Target, an inclusion body protein from Xenorhabdus: MADVIDILVAIDEKVIVRENQYNKNPSKPELVDSKYVHVMTYDESLITDNHGEQLTLLSIARGDQIRWRGISLSPVDSPYSAILTSFLPDNVADYDEYLSRATRKPLSKNVPVVQAGTGNIGFQVVPNDYWLSEVKKSPVTQPVTLPSTGYFTIYDQTSQPIGYCKWHHTLVLVS

Starting design, a 71-residue minibinder: GKREEYRIYREAYEILKRHGEGLPNITILILLQAAGKEYEKVGDNPEERAKILEKYVEEAEELRREAERRR

In silico complex, binder last:
Amino acid sequence: MADVIDILVAIDEKVIVRENQYNKNPSKPELVDSKYVHVMTYDESLITDNHGEQLTLLSIARGDQIRWRGISLSPVDSPYSAILTSFLPDNVADYDEYLSRATRKPLSKNVPVVQAGTGNIGFQVVPNDYWLSEVKKSPVTQPVTLPSTGYFTIYDQTSQPIGYCKWHHTLVLVS
Amino acid sequence: GKREEYRIYREAYEILKRHGEGLPNITILILLQAAGKEYEKVGDNPEERAKILEKYVEEAEELRREAERRR
Repeated sequence: MADVIDILVAIDEKVIVRENQYNKNPSKPELVDSKYVHVMTYDESLITDNHGEQLTLLSIARGDQIRWRGISLSPVDSPYSAILTSFLPDNVADYDEYLSRATRKPLSKNVPVVQAGTGNIGFQVVPNDYWLSEVKKSPVTQPVTLPSTGYFTIYDQTSQPIGYCKWHHTLVLVS
Repeated sequence: GKREEYRIYREAYEILKRHGEGLPNITILILLQAAGKEYEKVGDNPEERAKILEKYVEEAEELRREAERRR
């Protein structure tokens, strides 16, 4: 039976902006310090190393799904927000043997909110898009290391991007 | 099920990493995958899986000692 591995990427974009770890040229995203990109999961299917620069996927099998979603980690009053924009292999031939390319999947979720003025619980439809990759093949003789790169864009409260960023996001498959 | 298999692999990883302190992480993962293959042969038998892990813990410790001798 296929399994699903859900990964939450929390981006500390306020610190990234403060330290100028972004590039205004979208074709030249800046490599950020991985300590500002927090990679989390709710179960033990992942082992994270070096602040999430390396993710080890345990007991993986063909048909398993990897789903990434991102959130902004900055303080509640921060004018910045961050959004995941892509995940790309560093070596296409090796990666494509084992994983499908991550693609964005649109999703909306109806979530509870506290209504202004009354304090009652209402519901609001919010975007909850994720990026999906499927395991095409499990390792046979040894774990497989698949270097890859995650990308995100930082916005302020206008609709214009402040800058473009990337971080090392290596996947290690263990069967 | 599969959730329990993740917990078993994760626990084994932490034990192997502790006993193989200083070894490259890929070396620890090679040992983990080898243990996992032997786990398949014995099924869901906790006592046999523990014996398998002990074997690979000993191997990690030996690799650690060998690396120290080469320094």

The binder's first helix lies along a stretch of the target that includes D3, E44 to I47, L58, S59 and D64. Its second helix faces the target's V140 to P143 loop, and both reach the tail ending at S175. All structures and binding outcomes here come from computation, and none has been measured. Each variant is compared with the parent sequence, the best design up to that point.

## N25 and K37

Q: Binder N25 grazes target D49 and Q54, while K37 hydrogen-bonds to the target's V140 backbone. What does N25->E + K37->Q do?

A: The pair is predicted to be harmless, but the parent stays. E25 remains peripheral, and Q37 keeps the backbone bond, which apparently needs no positive charge.

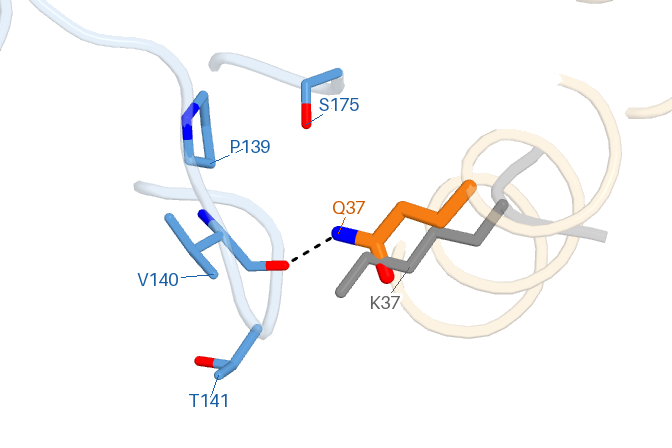
K37->Q near target V140 and T141, with the old side chain gray, the new one orange and target residues blue. These views use one predicted model apiece and draw its polar contacts as dashes; the text counts only contacts that most of the models share.

## Arginine at 33

Q: Binder Q33 rests against target Q142 and P143 and hydrogen-bonds to the S175 backbone. How does Q33->R fare?

A: It ranks lower, and the model cannot place the binder reliably. Arginine may be too long for the spot.

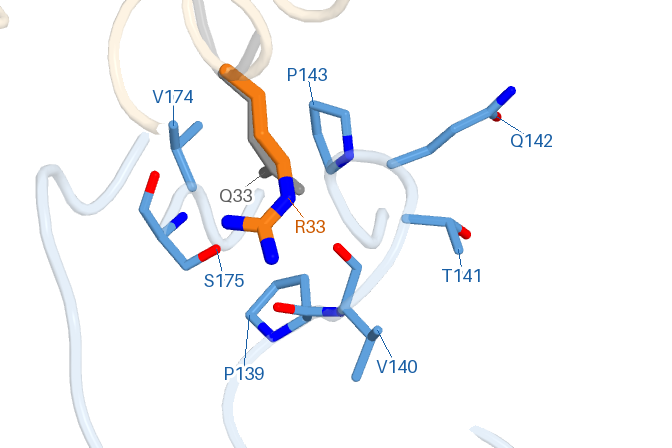
Q33->R, laid onto the parent's pose, near target Q142, P143 and S175.

## R7 and Q33

Q: Binder R7 only brushes target E44, while Q33 sits between the target's loop and tail. What about R7->Y + Q33->L?

A: Predicted affinity decreases, and the pose is uncertain. Leucine cannot make glutamine's hydrogen bond, although either mutation could be responsible.

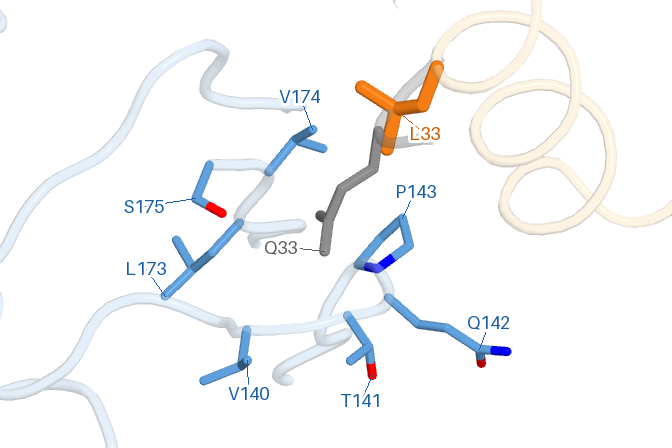
Q33->L near target Q142, P143 and S175.

## Y13 and K37

Q: Binder Y13 leans on target I47, and K37 bonds to the V140 backbone. What follows from Y13->W + K37->L?

A: By the model, this variant is less likely to bind, and no dependable pose emerges. Tryptophan's bulk or leucine's lack of a side-chain donor could explain it.

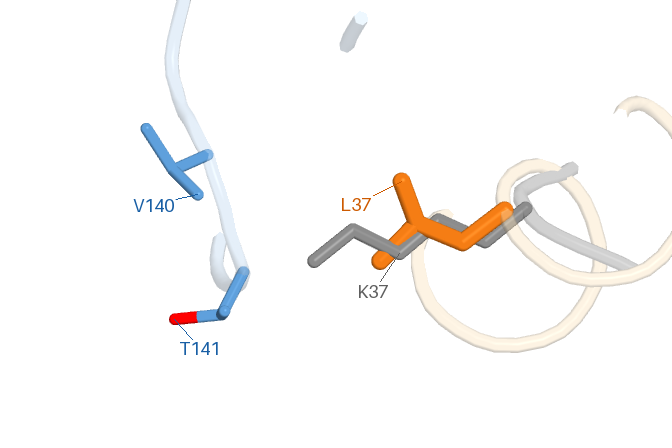
K37->L beside target V140 and T141.

## L29 and L32

Q: Binder L29 nestles against target T56, P143 and V172, and L32 lightly touches L58 and V174. How does L29->M + L32->V compare?

A: It ranks lower, with its placement unresolved. Both replacements are hydrophobic, so shape may matter, but their effects cannot be separated.

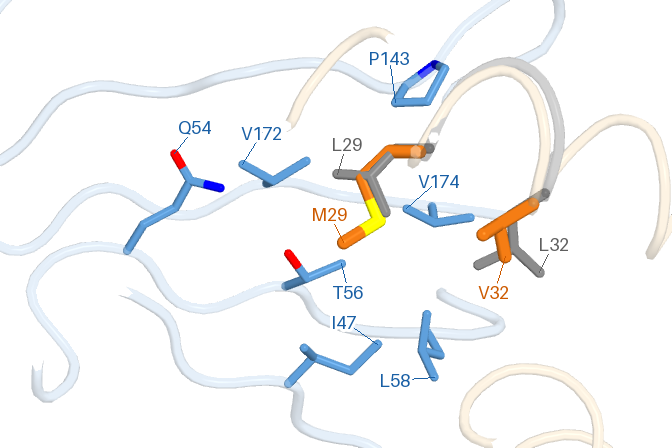
L29->M + L32->V near target T56, L58, P143, V172 and V174.

## Glutamine at 5

Q: Binder E5 makes glancing contact with target S59. What happens with E5->Q?

A: Predicted affinity increases, and this becomes the parent sequence. Q5 lies against S59 and hydrogen-bonds to it. Removing a negative charge near an acidic surface may also help.

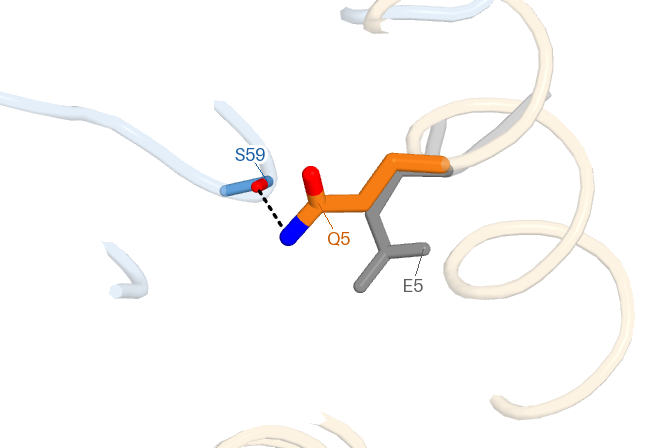
E5->Q beside target S59.

## Leucine at 10

Q: Binder R10 hydrogen-bonds to the backbone of target E44 and L46. What is the effect of R10->L?

A: The ranking hardly moves, so R10 stays. Leucine packs against target E44, I47 and L58, and binder K2 and R3 pick up contacts, perhaps offsetting the lost bonds.

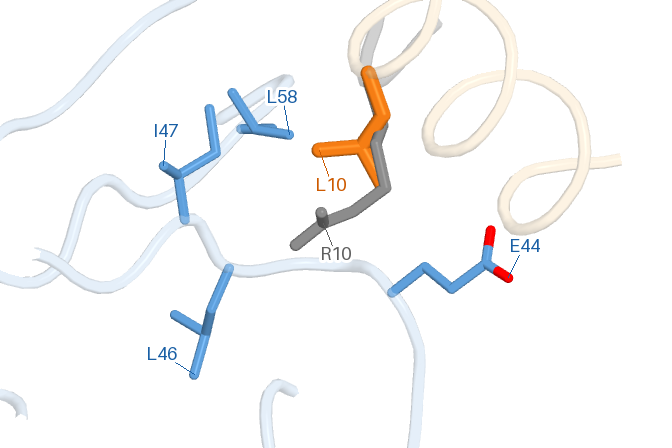
R10->L among target E44, L46, I47 and L58.

## Serine at 32

Q: Binder L32 just reaches target L58 and V174. How does L32->S do?

A: It is predicted to be harmful. Serine makes no lasting contact, and binder Y9 and L29 lose some packing, despite new polar contacts elsewhere. Leucine probably supports the surrounding hydrophobic cluster.

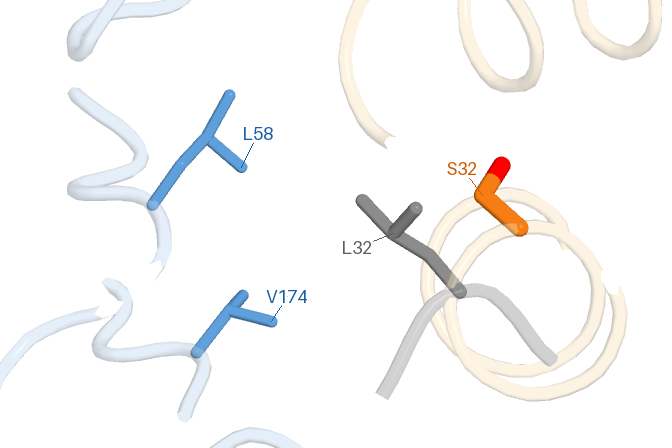
L32->S near target L58 and V174.

## Arginine at 6

Q: Binder Y6 hydrogen-bonds to target D3 and lies across D43, E44, S45, L58 and S59. What does Y6->R bring?

A: Predicted affinity increases sharply, giving a new parent sequence. R6 forms salt bridges with target D3 and D43 and packs against I5 and S45. A positive charge likely suits this acidic patch better than a neutral ring.

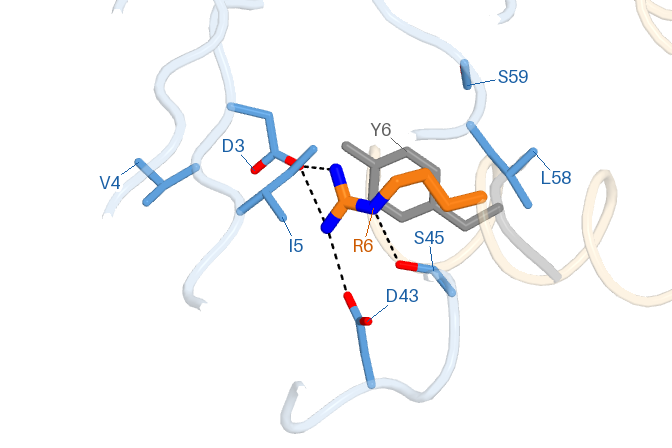
Y6->R among target D3, I5, D43 and S45.

## Tyrosine at 33

Q: Binder Q33 now contacts target Q142, P143, V174 and S175, still bonding to the S175 backbone. What comes of Q33->Y?

A: The variant ranks far lower, and the model settles on no trustworthy pose. A rigid ring probably cannot reproduce glutamine's fit and hydrogen bonding.

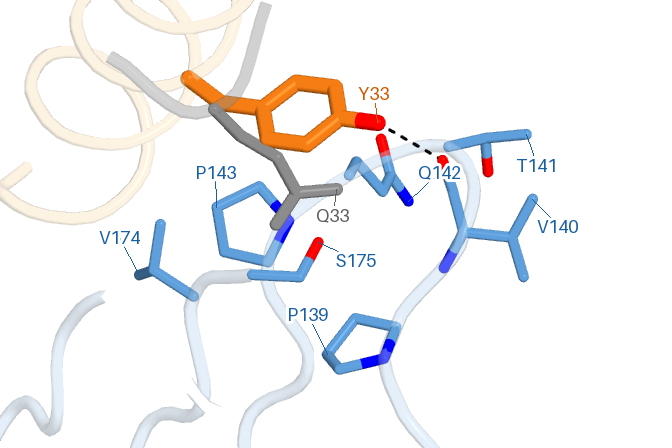
Q33->Y near target Q142, P143, V174 and S175.

## K2 and E40

Q: Binder K2 touches target D3, bonds to the S59 backbone and forms a salt bridge with D64. E40 has no persistent contact. What about K2->R + E40->K?

A: The pair is predicted to be helpful and joins the parent sequence. R2 keeps those interactions and adds a bond to the target's M1 backbone, K40 skims S175, and binder Q33 gains a bond to the Q142 backbone. Arginine's extra donors or the more positive overall charge could be responsible, and neither mutation is tested alone.

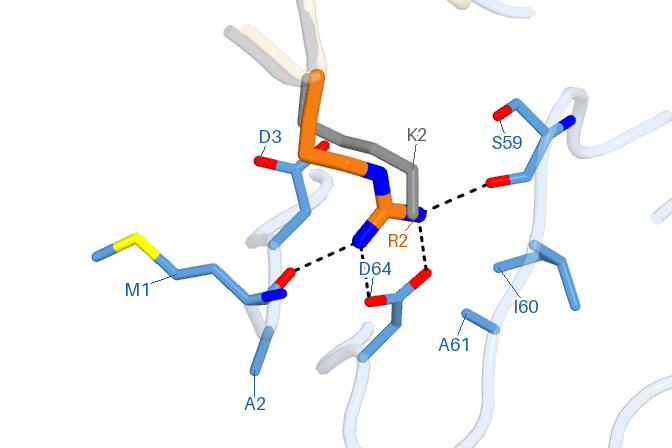
K2->R near target M1, D3, S59 and D64.

## Valine at 26

Q: Binder I26 grazes target P143 and T145. How does I26->V fare?

A: Predicted affinity is essentially unchanged, and the parent stays. Valine makes no regular contact, suggesting that this edge contributes little.

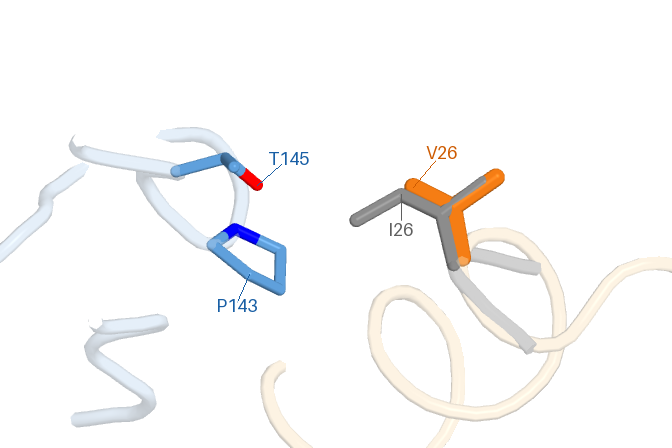
I26->V near target P143 and T145.

## Lysine at 9

Q: Binder Y9 lies against target L58, S59 and S175 and hydrogen-bonds to the S175 backbone. What does Y9->K do?

A: Predicted affinity decreases steeply. Lysine keeps the backbone bond and adds one to S59, but the ring's packing is gone, and binder L32 and Q33 lose contacts too. Hydrogen bonds alone seem insufficient here.

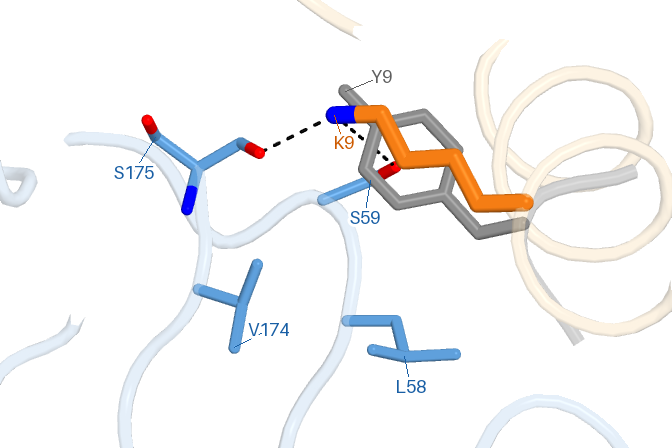
Y9->K near target L58, S59 and S175.

## R2 and Y9

Q: Binder R2 engages target M1, D3, S59 and D64, while Y9 spans L58, S59 and S175. How does R2->V + Y9->E compare?

A: This variant is much less likely to bind, by the model. V2 retains only packing on target D3, and E9 only a hydrogen bond to S59. The lost salt bridge, lost ring and added negative charge could all contribute.

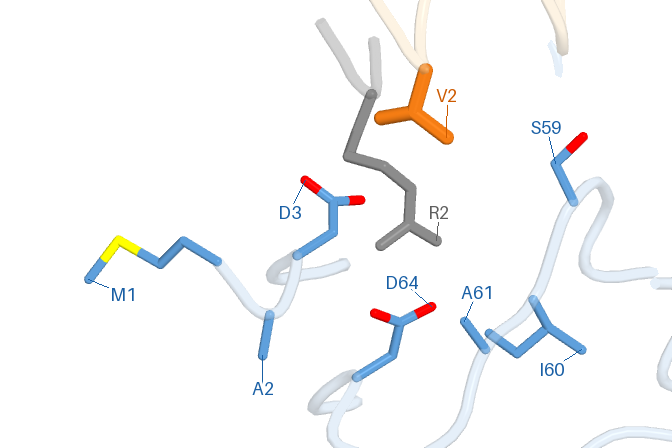
R2->V near target M1, D3, S59 and D64.

## Methionine at 9

Q: With binder Y9 still covering target L58, S59 and S175, what happens with Y9->M?

A: It ranks lower. Methionine holds on to target L58 but loses S59 and S175. The drop is smaller than with lysine, suggesting that hydrophobic packing matters most and that tyrosine's breadth and hydroxyl add to it.

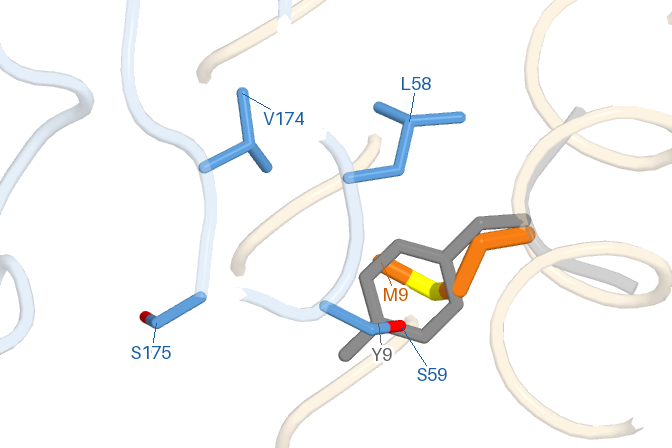
Y9->M near target L58, S59 and S175.

## Position 10 in the current parent

Q: Binder R10 now packs against target I47 and L58 as well as bonding to the E44 and L46 backbone. What does R10->L do here?

A: It is again predicted to be harmless, and R10 is retained. Leucine preserves the packing without the bonds, so those appear dispensable.

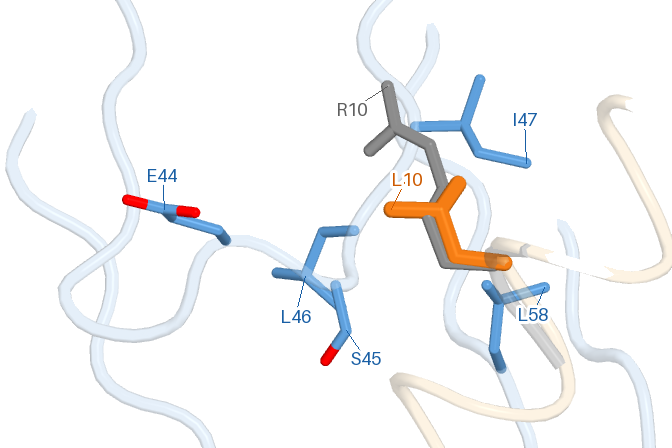
R10->L near target E44, L46, I47 and L58.

## Alanine at 29

Q: Binder L29 sits against target T56, P143 and V174. What follows from L29->A?

A: The mutation is predicted to be harmful. Alanine reaches only P143, probably leaving a gap in the hydrophobic contact.

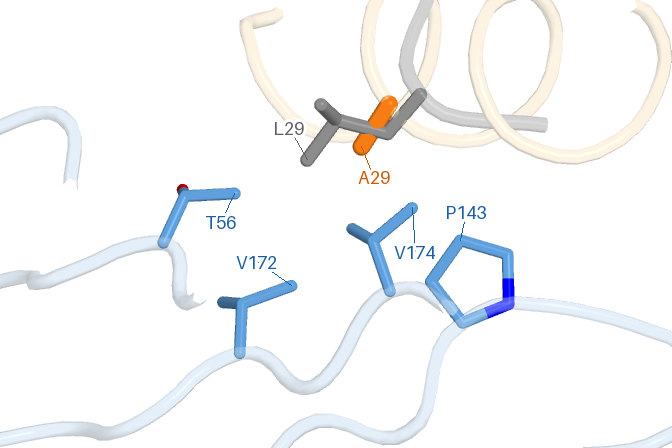
L29->A near target T56, P143 and V174.

## What the target wants

The best design carries K2->R + E5->Q + Y6->R + E40->K. It ranks far higher than the start, and its interface is predicted with confidence.

Final sequence: GRREQRRIYREAYEILKRHGEGLPNITILILLQAAGKEYKKVGDNPEERAKILEKYVEEAEELRREAERRR

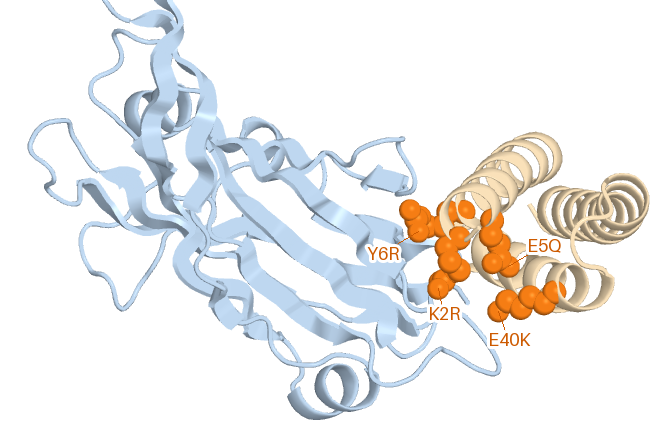
The final complex, with the target pale blue, the binder pale orange and the changed side chains as orange spheres.

The predictions favor positive side chains at binder positions 2 and 6, facing target D64 and D3, with arginine at 6 giving the largest gain. They prefer glutamine to glutamate at 5, although its contact with target S59 is not evident in the final model.

In the middle, they favor tyrosine at 9, over target L58 and S175, and leucines at 29 and 32, against target V174. Position 33 does best with glutamine, which bonds to the target's Q142 and S175 backbone. Binder Y13 on target I47, I30 on P143 and a hydrogen-bond donor at 37 for V140 complete the modelled interface, though none is tested alone.

Position 10 tolerates arginine or leucine, and 25 and 26 accept the modest changes tried. The predictions argue against replacing the ring at 9, shrinking 29 or 32, and putting a larger side chain at 33.